A surface that combines small nonpolar side chains, exposed backbone and acidic groups poses a mixed chemical problem: a binder must cover the nonpolar parts while replacing the water it strips from the polar ones. The site examined here, on a bacterial fibronectin type III domain-containing protein, was of this kind, and the binder was a nanobody. All structures and binding effects described here were predicted by computation, and none is an experimental result.

Target sequence: MTRLNLITLAAMANAPAPPKGVTIEGAVTPNTTLKWQAQSGAAAYRVWWRSTTAPQWQHSRWVAADAMPANQLTLSNIVIDDWFFGVSAVSADGYESPVVFPGDPGSF

Starting nanobody sequence: QVQLVESGGALVQPGGSLRLSCAASGFTVRDNNMRWYRQAPGKEREWVAGMSRGDGRTSYEDSVKGRFTISRDDARNTVYLQMNSLKPEDTAVYYCNVSYGSDYWGQGTQVTVSS

Folding the sequences together gives this model.
Amino acid sequence: MTRLNLITLAAMANAPAPPKGVTIEGAVTPNTTLKWQAQSGAAAYRVWWRSTTAPQWQHSRWVAADAMPANQLTLSNIVIDDWFFGVSAVSADGYESPVVFPGDPGSF
Amino acid sequence: QVQLVESGGALVQPGGSLRLSCAASGFTVRDNNMRWYRQAPGKEREWVAGMSRGDGRTSYEDSVKGRFTISRDDARNTVYLQMNSLKPEDTAVYYCNVSYGSDYWGQGTQVTVSS
């Protein structure tokens, strides 16, 4: 029976590619802004963050692919130094890409 | 052992000036993002100013822009907040802050602006 394997392969084939060009900035403010490049096939993105001491993602926020300003999100009172961040892309059918971390801390 | 020690708080009249100092030890100020916060009686602690590690870019809360200036002295491992044109609403305890594995705060220095 390969039905489960076919469902898994279809889910993976339907997810958008992981976002590219993910950057963060916030060294001079109490906020963190994430930016990324638009992904073909994404209807939305999910921005993730967790405390630097947490083993798993703690929080997320949806950003529609057509939201303005394009392909970015500012998290108020989320101090960049205290958290790890990531971005995933989500298709219209709800298939989600892997989470991509921002480039390196030098993007500060 | 990370320590931050603020000083320079005083009672001043409106329109006066003060310079706050934050002497740091246990880490290098130039290599870390440094921030000033303040807390007025009965209010939450609020961000005032920040300076980025390395290149020293700065940013300020809207109500203090043009009046306050954050700076640092790498040789003395110290951060400053120059406060000009002080107003009664600037009355608060001022804290400097660094995130160095954890958040660290000094004990704060009291600034009181009153006629």
């Amino acid at each position: 029976m390969t039905r489960l394997n076919l469902i898994t392969l279809a889910a993976m084939a339907n997810a958008p590619a992981p976002p590219k060009g993910v950057t963060i900035e916030g060294a001079v403010t109490p906020n963190t802004t994430l930016k990324w490049q638009a992904q073909s096939g994404a209807a939305a993105y999910r921005v993730w963050w967790r405390s630097t001491t947490a083993p798993q993602w703690q929080h997320s926020r949806w950003v529609a692919a057509d939201a303005m300003p394009a392909n970015q999100l500012t998290l108020s009172n989320i101090v960049i130094d205290d958290w790890f961040f990531g971005v995933s892309a989500v298709s219209a059918d709800g298939y989600e890409s892997p989470v991509v971390f921002p480039g390196d801390p030098g993007s500060f | 052992q990370v320590q931050l020690v603020e000083s320079g708080g005083a009672l001043v009249q409106p329109g006066g000036s003060l310079r706050l100092s934050c002497a740091a030890s246990g880490f290098t100020v130039r290599d870390n993002n440094m921030r000033w916060y303040r807390q007025a009686p009965g209010k939450e602690r609020e961000w005032v100013a920040g300076m980025s590690r390395g290149d020293g870019r700065t940013s300020y809360e809207d109500s203090v822009k043009g009046r306050f200036t954050i700076s640092r002295d790498d040789a003395r491992n110290t951060v400053y907040l120059q406060m000009n044109s002080l107003k009664p609403e600037d009355t608060a305890v001022y804290y400097c802050n660094v995130s160095y594995g954890s958040d660290y705060w000094g004990q704060g220095t009291q600034v009181t602006v009153s006629s």

Residues were numbered sequentially along each chain, without an antibody numbering scheme. Each candidate carried one nanobody mutation and was compared with the parent sequence, meaning the best design up to that point. The starting nanobody had no reliably predicted binding position, so its contacts could not be assigned.

## Candidate 1: N33K

N33K replaced a short amide in CDR1 with a long, positively charged side chain. Binding to the target dropped, per the model. The candidate also lacked a reliable position, so no contact explained the loss.

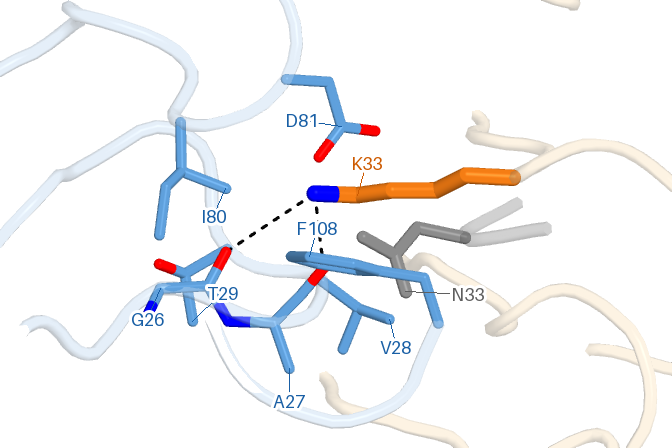
N33K is shown with target Gly26 to Thr29, Ile80, Asp81 and Phe108, with the old side chain gray, the new one orange and target residues blue. Only one of the repeated predictions is pictured each time, with dashes for its possible hydrogen bonds; a bond that most other predictions lack is treated as absent in the text.

## Candidate 2: S52P

S52P put proline in place of CDR2 Ser52, which had no assigned partner. Predicted binding strength seemed lower than for the parent sequence. Placement stayed uncertain, leaving it unclear whether proline's backbone restriction was responsible.

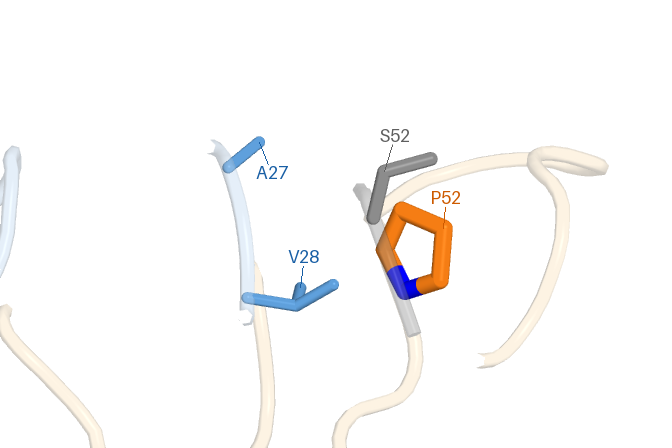
S52P is shown with target Ala27 and Val28.

## Candidate 3: D103Y

D103Y exchanged an acidic CDR3 residue for a large aromatic one. With this mutation, the model suggested, the nanobody may well bind less avidly. No dependable complex emerged, and removing the negative charge in this way brought no benefit.

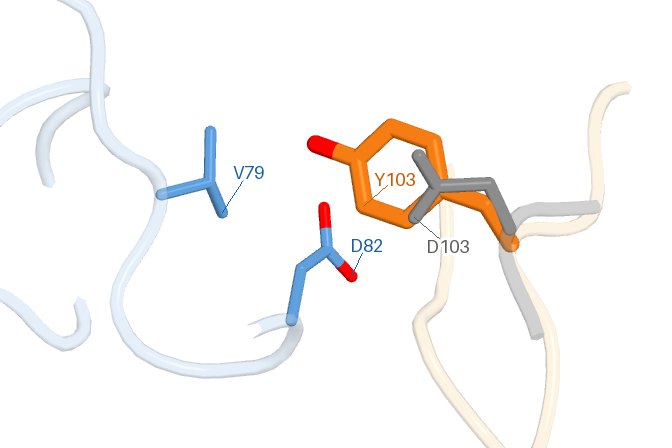
D103Y is shown with target Val79 and Asp82.

## Candidate 4: M51F

M51F substituted a rigid ring for the flexible Met51 of CDR2. Modelled binding fell. This position commonly faces the nanobody core, where a ring might fit poorly, but the unresolved interface offered no evidence on the cause.

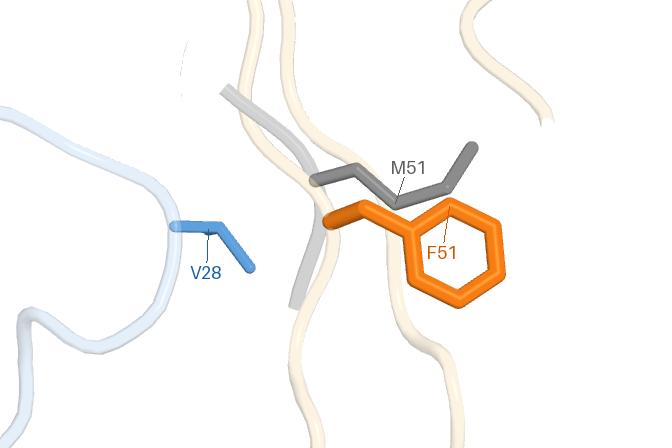
M51F is shown with target Val28.

## Candidate 5: R53W

R53W traded the positive charge of CDR2 Arg53 for a bulky indole. The variant's computed affinity appeared lower than that of the parent sequence. The added aromatic surface found no reliable place on the target.

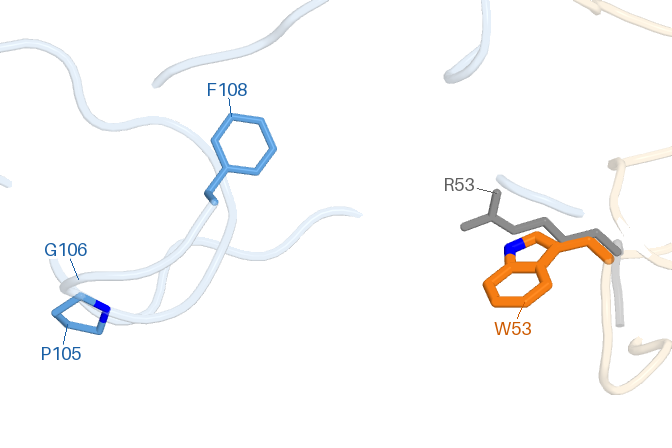
R53W is shown with target Pro105, Gly106 and Phe108.

## Candidate 6: S52L

S52L replaced the CDR2 serine with a branched hydrocarbon. The resulting nanobody was predicted to bind less avidly. Both proline and leucine thus fared worse than serine, possibly because a small polar residue suited the loop, although no contacts were available to support this.

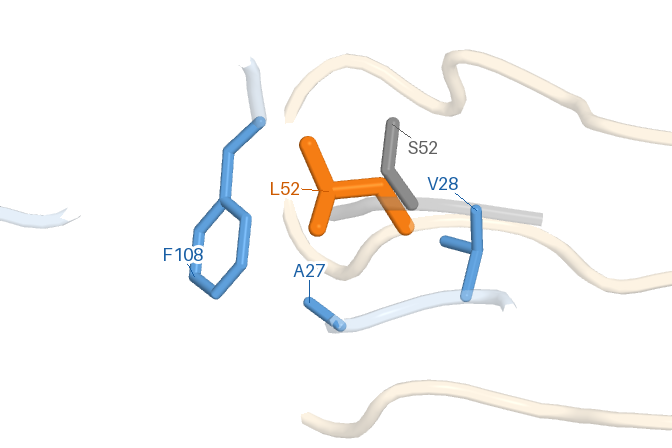
S52L is shown with target Ala27, Val28 and Phe108.

## Candidate 7: S99K

S99K introduced a positive charge in place of a small CDR3 hydroxyl. Binding declined in the model. Although lysine can pair with acidic residues, the binding position remained unsettled and no such pairing could be established.

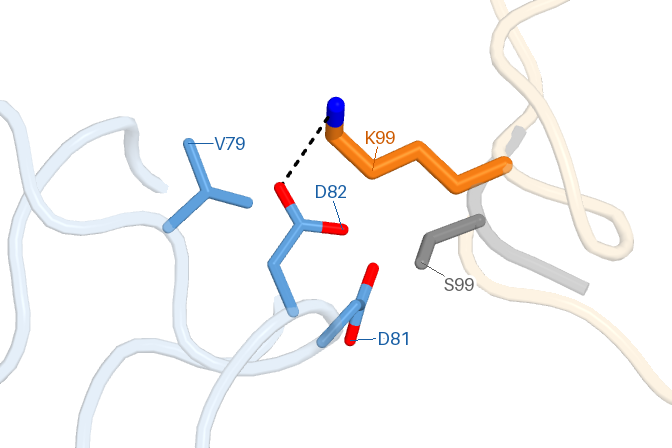
S99K is shown with target Val79, Asp81 and Asp82.

## Candidate 8: N33L

N33L kept roughly the size of CDR1 Asn33 but removed its hydrogen-bonding groups. Predicted binding seemed weaker than for the parent sequence. The complex was again too uncertain to show why.

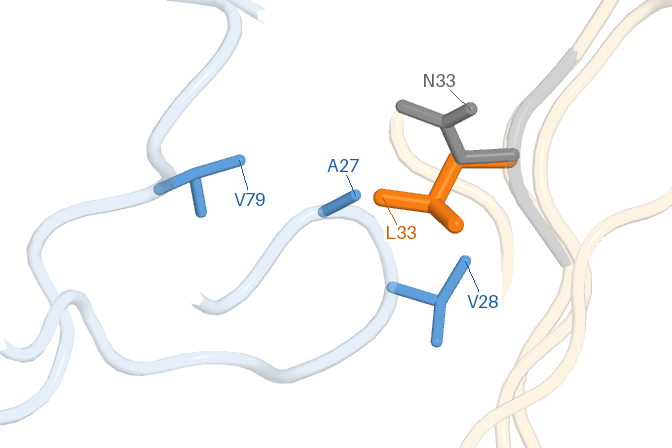
N33L is shown with target Ala27, Val28 and Val79, with the old binder overlaid on the new pose.

## Candidate 9: G50S

G50S added a small polar side chain at the start of CDR2. With it, the nanobody was expected to bind less avidly. Even this modest addition was unfavorable, though no trustworthy geometry was available to explain it.

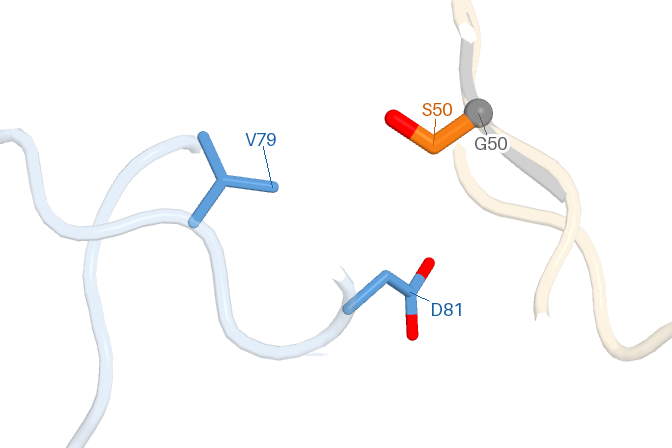
G50S is shown with target Val79 and Asp81, with the old binder overlaid on the new pose.

## Candidate 10: R53Q

R53Q replaced the CDR2 arginine with a neutral amide. Binding held about steady, per the model, and the parent sequence was retained. Placement was still uncertain. Since glutamine was tolerated and tryptophan was not, flexibility or polarity may have mattered more here than charge.

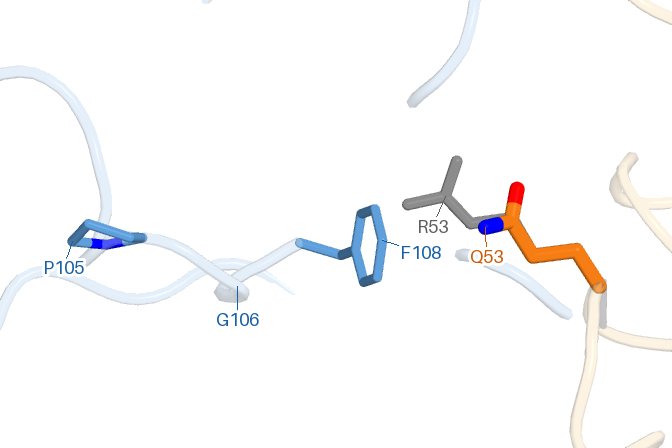
R53Q is shown with target Pro105, Gly106 and Phe108.

## Candidate 11: S59I

S59I enlarged CDR2 Ser59 into a branched, nonpolar residue. Computed binding strength appeared lower than for the parent sequence. No interface could be assigned to account for the decline, and the starting nanobody remained the parent sequence.

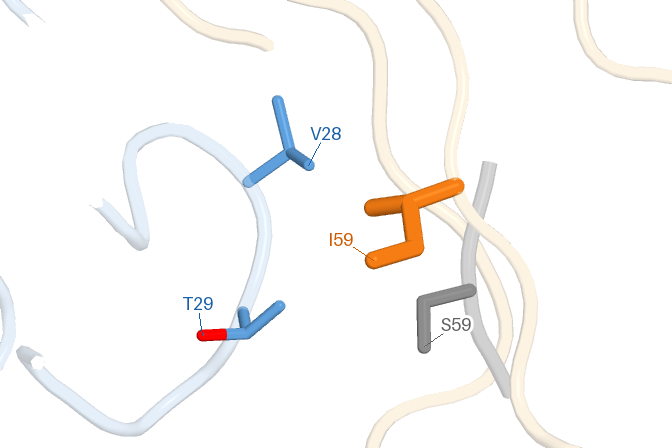
S59I is shown with target Val28 and Thr29.

## Candidate 12: D103P

D103P replaced the CDR3 aspartate, which had no assigned contacts, with proline. With this mutation, the prediction indicated, the nanobody may well bind more avidly. The complex now had a definable arrangement, in which Pro103 only grazed target Asp82.

So light a contact hardly explained the gain. Removing a negative charge near Asp82 could have helped, but tyrosine had also removed it and fared worse. Proline's restriction of the CDR3 backbone, or its smaller size, was therefore a plausible contributor. D103P was carried forward.

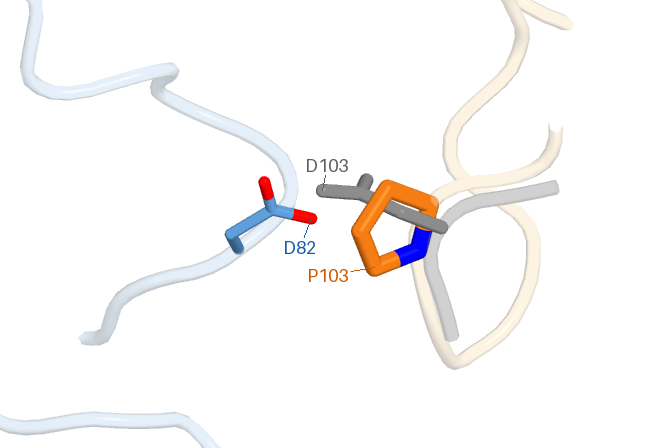
D103P is shown with target Asp82.

## Candidate 13: S59G

S59G removed the side chain of CDR2 Ser59, which had rested against target Val28. Modelled binding rose. Gly59 retained only a marginal contact with Val28, while the nanobody's framework residue Trp47 gained both packing against that valine and a hydrogen bond to its backbone.

Removing the serine probably made room for the target loop to settle against Trp47. This reading was consistent with the loss seen for the larger isoleucine, albeit in an earlier background. S59G joined D103P in the parent sequence.

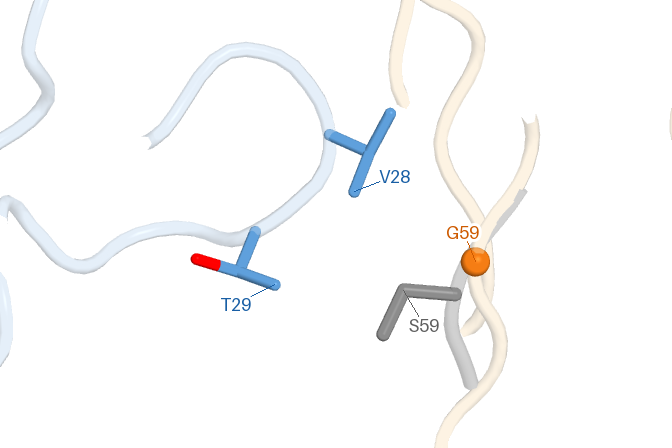
S59G is shown with target Val28 and Thr29.

## Candidate 14: G50L

G50L placed a leucine at CDR2 Gly50, which had lightly brushed target Val28. Predicted binding strength was far lower than for the parent sequence, and the model no longer placed the nanobody reliably.

Leucine probably occupied space needed by the target loop. Together with the earlier loss for serine, this suggested that position 50 had little room for a side chain. Glycine was retained.

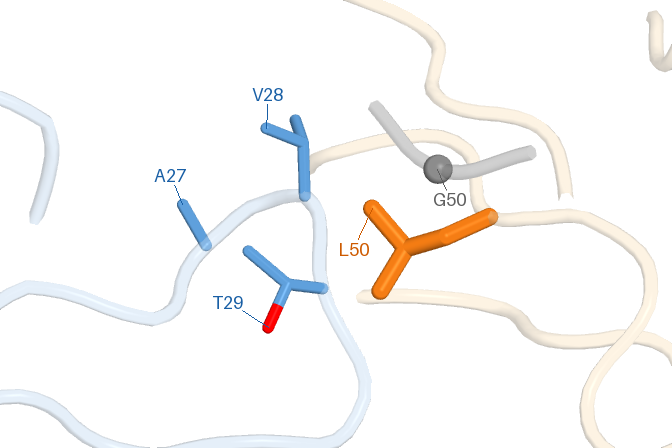
G50L is shown with target Ala27, Val28 and Thr29.

## Candidate 15: N33T

N33T altered CDR1 Asn33, which had packed against target Ala27 and Asp81 and formed a hydrogen bond with Asp81. The modelled variant appeared to bind less avidly. Thr33 lay against target Val28 instead and lost the Asp81 bond. Nanobody Arg35 also gained packing against Val28 but lost its hydrogen bond to the backbone of target Gly26.

The extra nonpolar contact apparently did not compensate for the lost polar interactions. Lysine, leucine and threonine had all fared worse than asparagine, suggesting that its amide had the reach and geometry suited to Asp81. The parent sequence was unchanged.

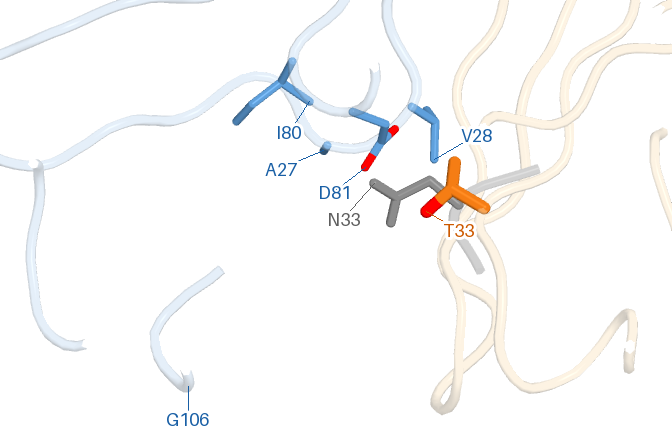
N33T is shown with target Ala27, Val28, Ile80, Asp81 and Gly106.

## Candidate 16: Y100D

Y100D replaced CDR3 Tyr100, which had made no consistent target contact, with aspartate. Binding rose sharply, per the model. The backbone of Asp100 formed a hydrogen bond with target Asp82, as did the backbones of nanobody Gly101 and Ser102. Gly101 also gained a backbone-to-backbone hydrogen bond with target Asp81.

An added acid might have been expected to repel this acidic patch, but the new bonds all used the nanobody's main chain. The mutation probably let CDR3 adopt a turn that directed its backbone amides toward Asp82. Whether this arose from gaining aspartate or losing the bulky ring was not resolved. Y100D was retained.

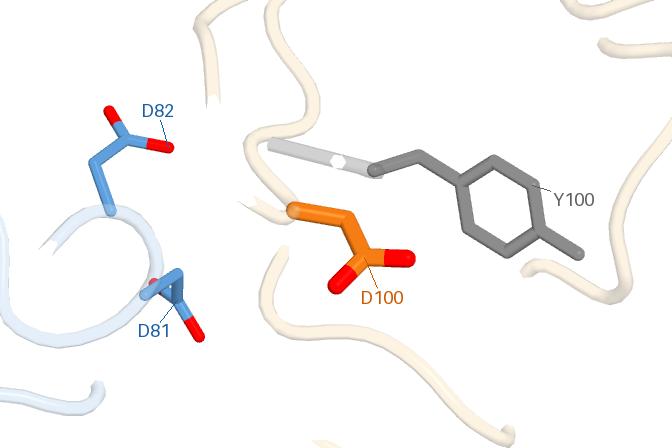
Y100D is shown with target Asp81 and Asp82.

## Resulting design and site preferences

The best design combined S59G, Y100D and D103P. It was predicted to bind far better than the starting nanobody, and its interface was modelled with confidence.

Final nanobody sequence: QVQLVESGGALVQPGGSLRLSCAASGFTVRDNNMRWYRQAPGKEREWVAGMSRGDGRTGYEDSVKGRFTISRDDARNTVYLQMNSLKPEDTAVYYCNVSDGSPYWGQGTQVTVSS

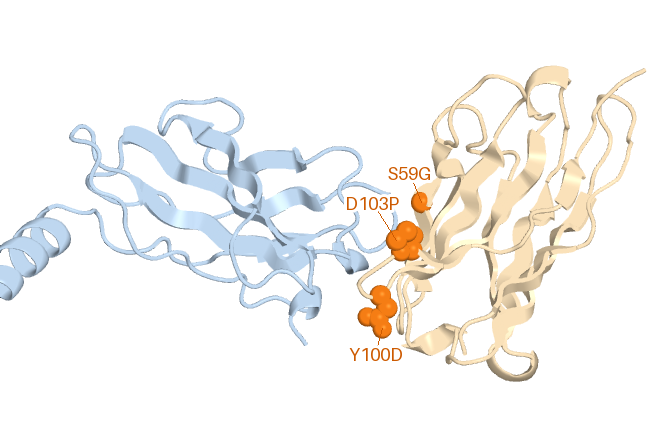
The whole final complex is shown with the target pale blue, the nanobody pale orange and the side chains that differ from the start as orange spheres.

The predictions favored a binder that engaged both the target loop from Gly26 to Pro30 and the helical residues Asp81 and Asp82. Nanobody Arg35 linked these regions, hydrogen bonding to the backbone from Gly26 through Thr29, packing against Thr29 and forming a salt bridge with Asp81. Trp47 supplied a broad aromatic surface for Val28, Thr29 and Pro30, along with a hydrogen bond to the Val28 backbone. Neither position was mutated, so the case for arginine and tryptophan rested on contacts alone.

At the acidic patch, the predictions favored compact, neutral hydrogen-bond donors: Asn33 for Asp81, and Ser99 and the backbone of residues 100 to 102 for Asp82. Aspartate at 100 and proline at 103 were preferred, probably for their effect on CDR3 shape, as was glycine at 50 and 59, probably to leave room for Val28. The changes to avoid were side chains at those glycines, lysine at 33 or 99, leucine or threonine at 33, and the bulky or nonpolar replacements tested at 51 to 53 and tyrosine at 103, although many of these were assessed only before the complex had a reliable arrangement.